The only tryptophan in the target, a RelE/ParE family toxin from an Endozoicomonas type II toxin-antitoxin system, lies in a strand near the N-terminus. It belongs to a site that continues across neighbouring helices, where aliphatic side chains sit beside acidic ones. An 85-residue minibinder was modified against this site one change at a time, with each variant compared with the template, meaning the best design so far. All structures and outcomes were computed, by predicting each complex and assessing its interface, and none was measured.

Target sequence: MIEWSSAALEQLEAHCEFIDNHVEGIASEDVVVEIVDTIASLERFPKMGRRIKNNIYKLTAVSSRYIIHYTIGNTVRIEGIYHYRQNRDRP

Starting binder: QEEEEAEEARAAALRLLFRILASFPLSAEILSEMASFLRGIRNARRRHRRARGGRRVLRRVARALHRFRAFLKEVIPEEEKKKQQ

The binder approached the site with its first two helices and the loop between them. In the first helix, F18 lay against the target's L12 and E13, and L21 against the target's W4 and L9. The second helix ran along the target's helical stretch from E29 to E43.

## Step 1: L26E

Following L26E, predicted binding to the target was greatly reduced. In the binder's loop, L26 had formed a backbone-to-backbone hydrogen bond with the target's I2, whereas the variant could not be placed with confidence. Glutamate has the same backbone groups, so the side chain was probably responsible, perhaps because it brought a charge into nonpolar surroundings.

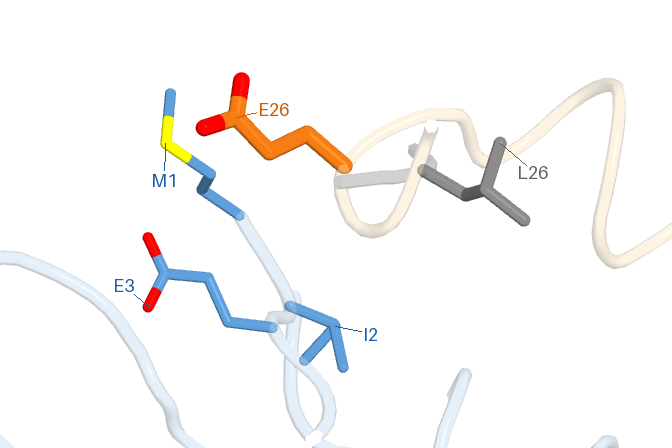
L26E near the target's M1, I2 and E3, with the old side chain in gray, the new one in orange and target residues in blue. Only one of the repeated predictions is pictured each time, with dashes for its possible hydrogen bonds; a bond that most other predictions lack is treated as absent in the text.

## Step 2: R49Y

The computed effect of R49Y on binding was essentially flat. Neither arginine nor tyrosine at this position in the binder's second helix kept a stable contact with the target, which may explain why exchanging a charge for a ring mattered so little.

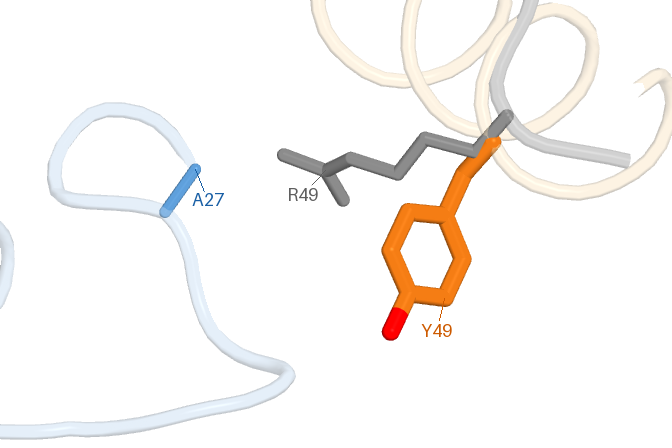
R49Y, shown with the target's A27.

## Step 3: R10L

With R10L, the binder was predicted to bind much as before. R10, in the first helix, had formed salt bridges with the target's D20 and E29 and a hydrogen bond with S28, while leucine only grazed E29. These polar links appeared dispensable, possibly because water competes well for exposed charges.

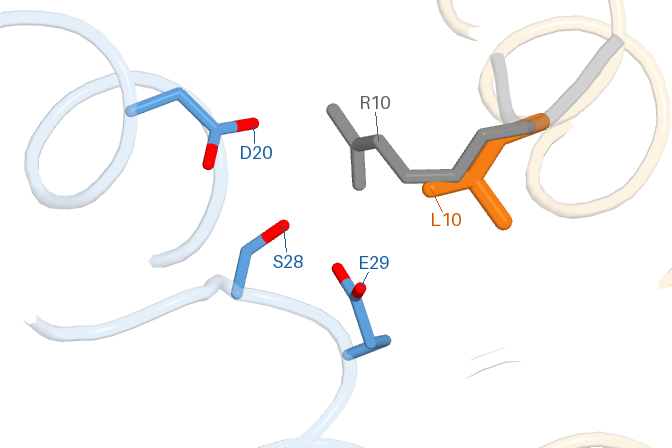
R10L beside the target's D20, S28 and E29.

## Step 4: R46L

The R46L variant was expected to bind about as well as the template. Leucine gave up the salt bridge from the second helix to the target's D30 and made no lasting contact in its place. This ion pair, too, seemed to contribute little on its own.

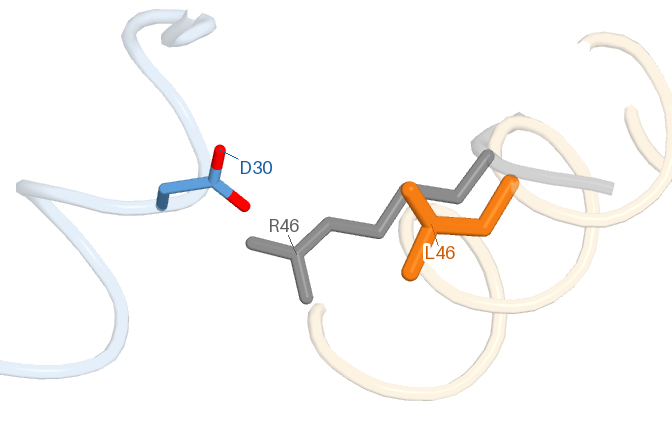
R46L and the target's D30.

## Step 5: L31F

Carrying L31F, the binder was modelled to attach with roughly equal firmness. L31, early in the second helix, rested on the target's I2, V36 and A40. Phenylalanine kept these contacts and also reached I39, while the binder's I41 came against the target's E29. The nonpolar patch evidently had room for a ring but did not reward it.

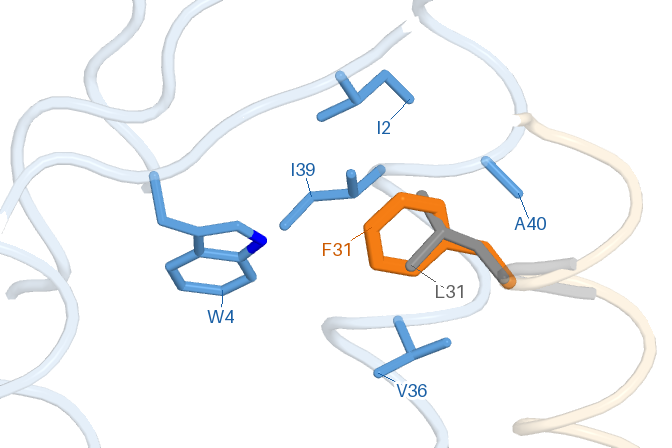
L31F among the target's I2, W4, V36, I39 and A40.

## Step 6: A35K

Following A35K, computed binding fell sharply. A35, in the second helix, had lightly touched the target's V33, V36 and D37, and with lysine no reliable arrangement of the complex emerged. Although D37 offered an opposite charge, the space between the helices was probably too tight for a long side chain.

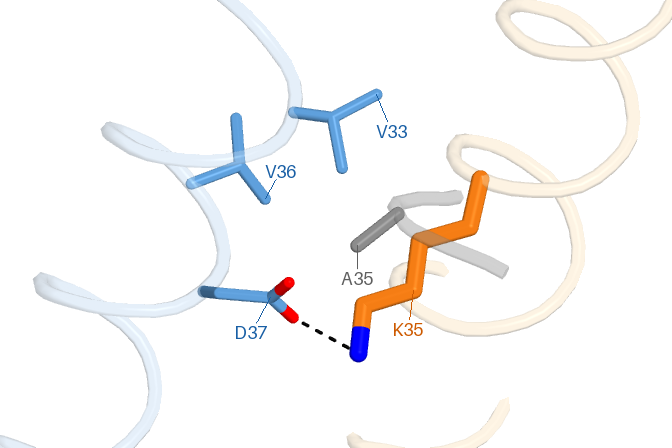
A35K facing the target's V33, V36 and D37.

## Step 7: R42K

Relative to the template, R42K was computed to be neutral for binding. Like arginine, lysine lay against the target's D30 and formed a salt bridge with it. The change preserved a long, positive side chain at this point in the second helix, consistent with the similar outcome.

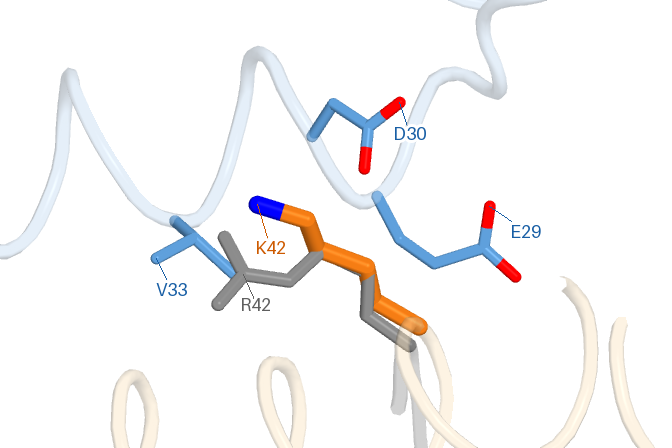
R42K with the target's E29, D30 and V33.

## Step 8: R45K

With R45K, predicted binding stayed about where it was. R45, in the second helix, had rested against the target's E29 and paired with its charge. Lysine lay against A27 and E29 without the salt bridge, suggesting that the pairing was either unimportant or offset by the new contact.

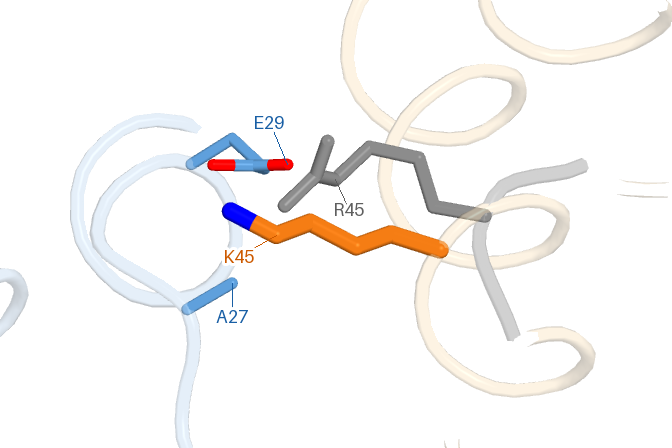
R45K next to the target's A27 and E29.

## Step 9: A35Y

The A35Y variant was predicted to bind far less avidly than the template. Alanine's light contact with the target's V33, V36 and D37 gave way to a complex that could not be modelled confidently. Tyrosine and lysine differ in chemistry but are both much larger than alanine, which pointed to crowding as the shared cause.

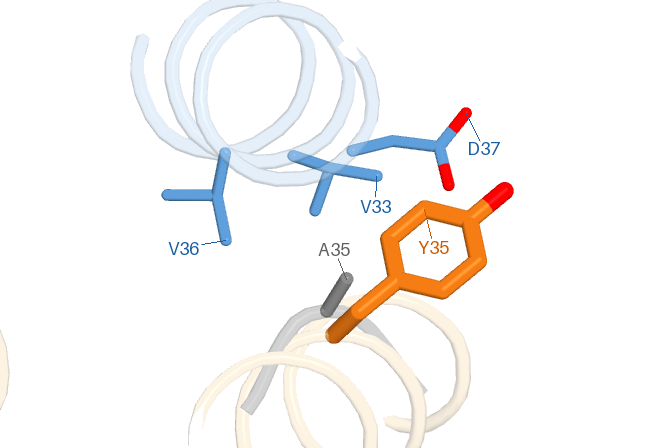
A35Y opposite the target's V33, V36 and D37.

## Step 10: R42A

Carrying R42A, the binder was expected to attach more firmly, and this variant became the template. The salt bridge to the target's D30 disappeared, and alanine sat against E29 instead. Elsewhere, the binder's L14 gained contact with the target's V32, and A35 settled onto V36. Removing a long side chain, which lysine had not done, may have let the helices seat more closely.

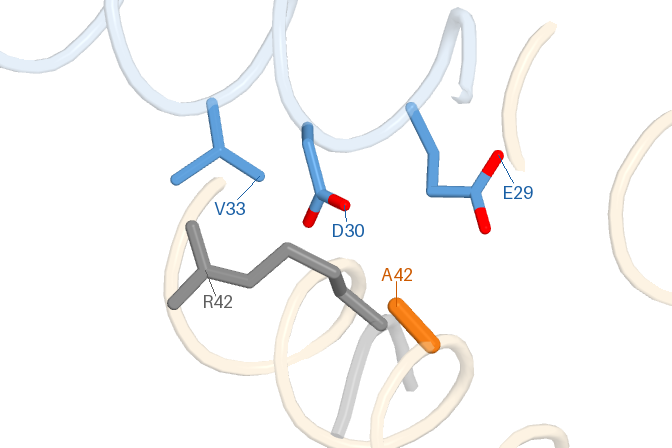
R42A alongside the target's E29, D30 and V33.

## Step 11: R45M

Following R45M, predicted binding was enhanced, and the change joined R42A in the template. Arginine had still formed a salt bridge with the target's E29, whereas methionine only brushed that residue. The contacts did not explain the gain, although an uncharged side chain may be cheaper to shield from water at this position.

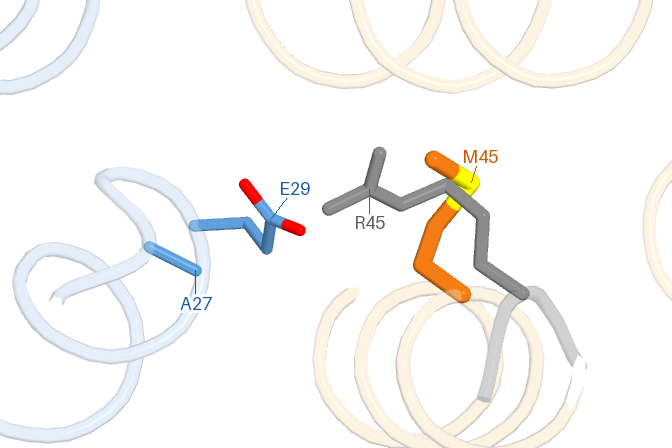
R45M near the target's A27 and E29.

## Step 12: A35Y

Computed against the updated template, A35Y was strongly negative for binding. The binder's A35 now sat directly against the target's V36, and tyrosine again left the binder without a dependable placement. The changes at positions 42 and 45 had apparently opened no room for a ring.

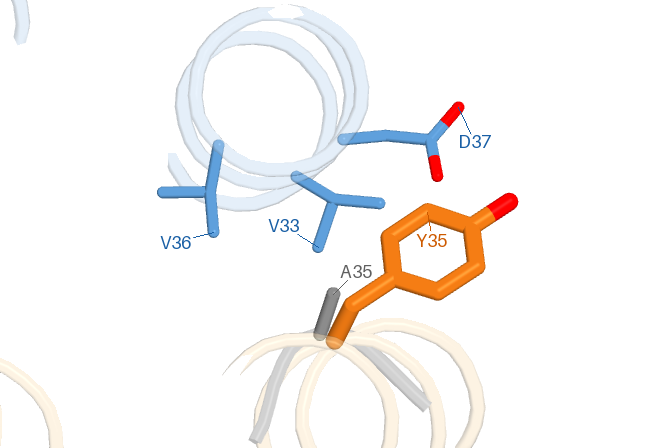
A35Y with the target's V33, V36 and D37.

## Step 13: A42E

With A42E, the binder was predicted to bind less avidly. Alanine had rested against the target's E29. Glutamate touched E29 and D30, but brought its negative charge close to theirs. Repulsion probably added to the cost of restoring a longer side chain, and alanine remained the preferred residue among those tried here.

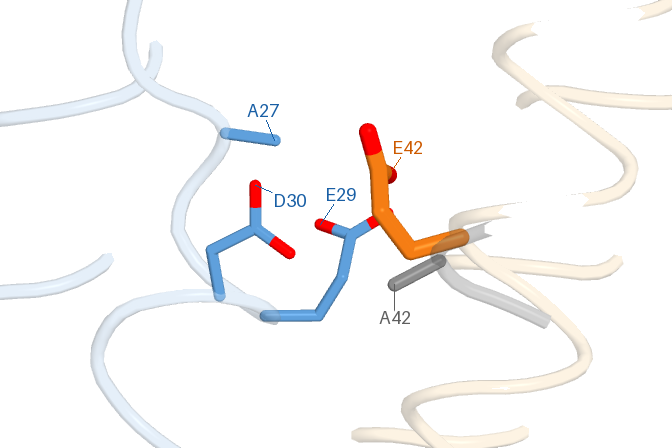
A42E beside the target's A27, E29 and D30.

## Step 14: L26E

On the current template, the L26E variant was expected to bind far more weakly. Leucine had maintained the loop's backbone hydrogen bond to the target's I2, and with glutamate the position of the binder was once more uncertain. Seen in two backgrounds, this sensitivity seemed to belong to the loop itself.

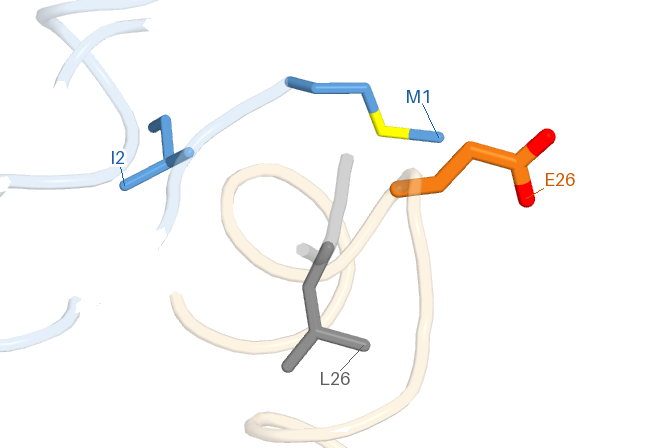
L26E with the target's M1 and I2, the variant laid onto the earlier design's pose.

## Step 15: L31N

Carrying L31N, the binder was modelled to attach much less firmly. Leucine had been seated on the target's I2, V36 and A40, whereas asparagine only skimmed I2, A40 and E43. The binder's L14, A28 and A35 also lost their hold on the target's V32, A40 and V36, respectively. Since phenylalanine had been tolerated, the position appeared to need hydrophobic bulk, which a short, polar amide could not supply.

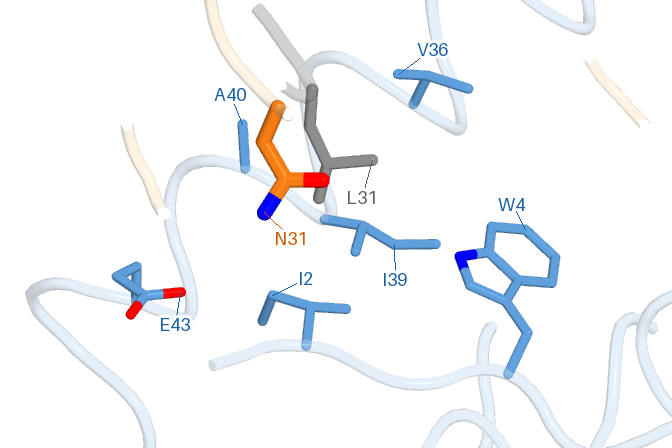
L31N among the target's I2, W4, V36, I39, A40 and E43.

## Step 16: R39P

Following R39P, computed binding was largely unaltered. R39, in the second helix, had lain against the target's V33 and formed a salt bridge with D37, and proline kept only the V33 contact. The binder's L14 also lost contact with the target's V32, as did L31 with V36 and A40. Given these losses and proline's tendency to disturb helices, the contacts did not account for the tolerance.

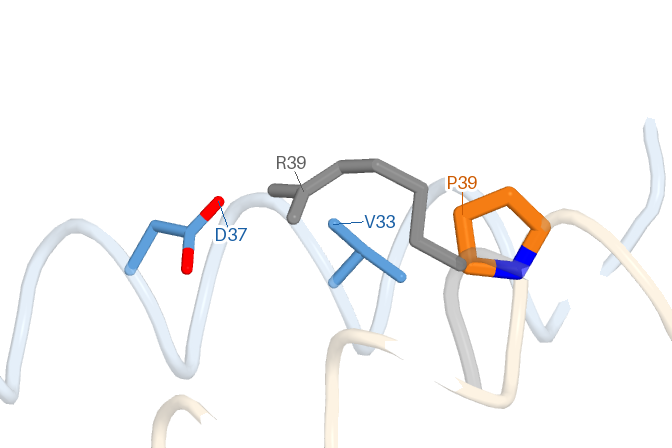
R39P with the target's V33 and D37.

## Step 17: R39F

The computed effect of R39F on binding was strongly unfavourable. Phenylalanine kept neither the contact with the target's V33 nor the salt bridge with D37, and made only glancing contact with V32. Proline had lost the same salt bridge without penalty, so the likelier cause was a bulky, rigid ring that displaced the binder from V33.

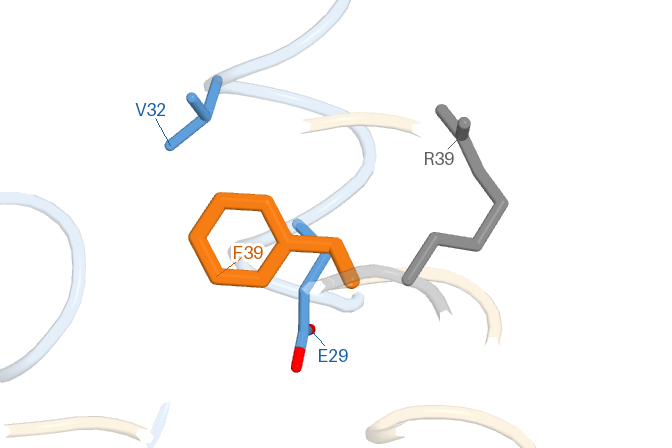
R39F near the target's E29 and V32, the old binder laid onto the new pose.

## Step 18: K83A

With K83A, the binder was predicted to bind more avidly, and the change was kept. K83, in the third helix near the binder's C-terminus, had made no persistent contact with the target, and alanine just reached the target's M1. So faint a contact hardly explained the gain, which may have been indirect.

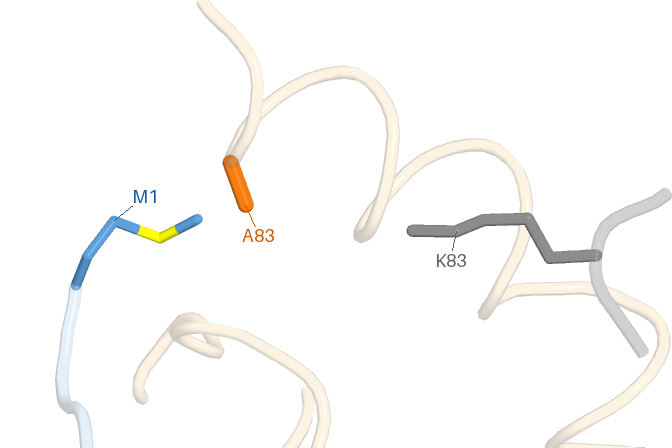
K83A and the target's M1, the old binder laid onto the new pose.

## The resulting design and the site's preferences

The best design overall carried R42A, R45M and K83A. It was predicted to bind far better than the starting binder, and its interface was modelled with confidence.

Final binder: QEEEEAEEARAAALRLLFRILASFPLSAEILSEMASFLRGIANAMRRHRRARGGRRVLRRVARALHRFRAFLKEVIPEEEKKAQQ

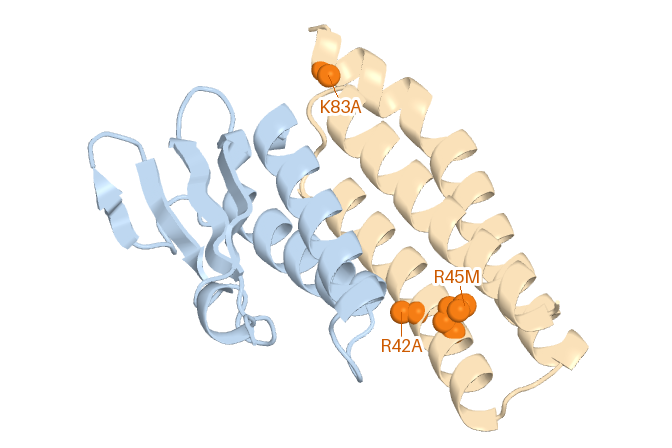
The whole final complex, with the target in pale blue, the binder in pale orange and the side chains that differ from the start as orange spheres.

The predictions favoured a closely fitted, mainly nonpolar interface. Binder position 31 needed a sizeable hydrophobic residue, leucine or phenylalanine, over the target's I2, V36 and A40. Position 35 favoured a small residue, alanine, against the target's V36, and position 26 favoured leucine in the loop that bonded to the backbone of the target's I2. The binder's L14, L17, F18, L21, A28 and L38 extended the nonpolar contact, including that with the target's W4, but were never varied.

Near the target's acidic E29 and D30, the predictions preferred alanine at binder position 42 and methionine at 45 to the original arginines. Alanine was also preferred at 83, for unclear reasons. The binder's R10, R39, R46 and R49 formed salt bridges in the final model, yet each had been replaceable individually in an earlier template, so charge pairing appeared secondary to fit. The features to avoid, according to the predictions, were large side chains at position 35, a small polar residue at 31, a bulky ring at 39 and glutamate at 26 or 42.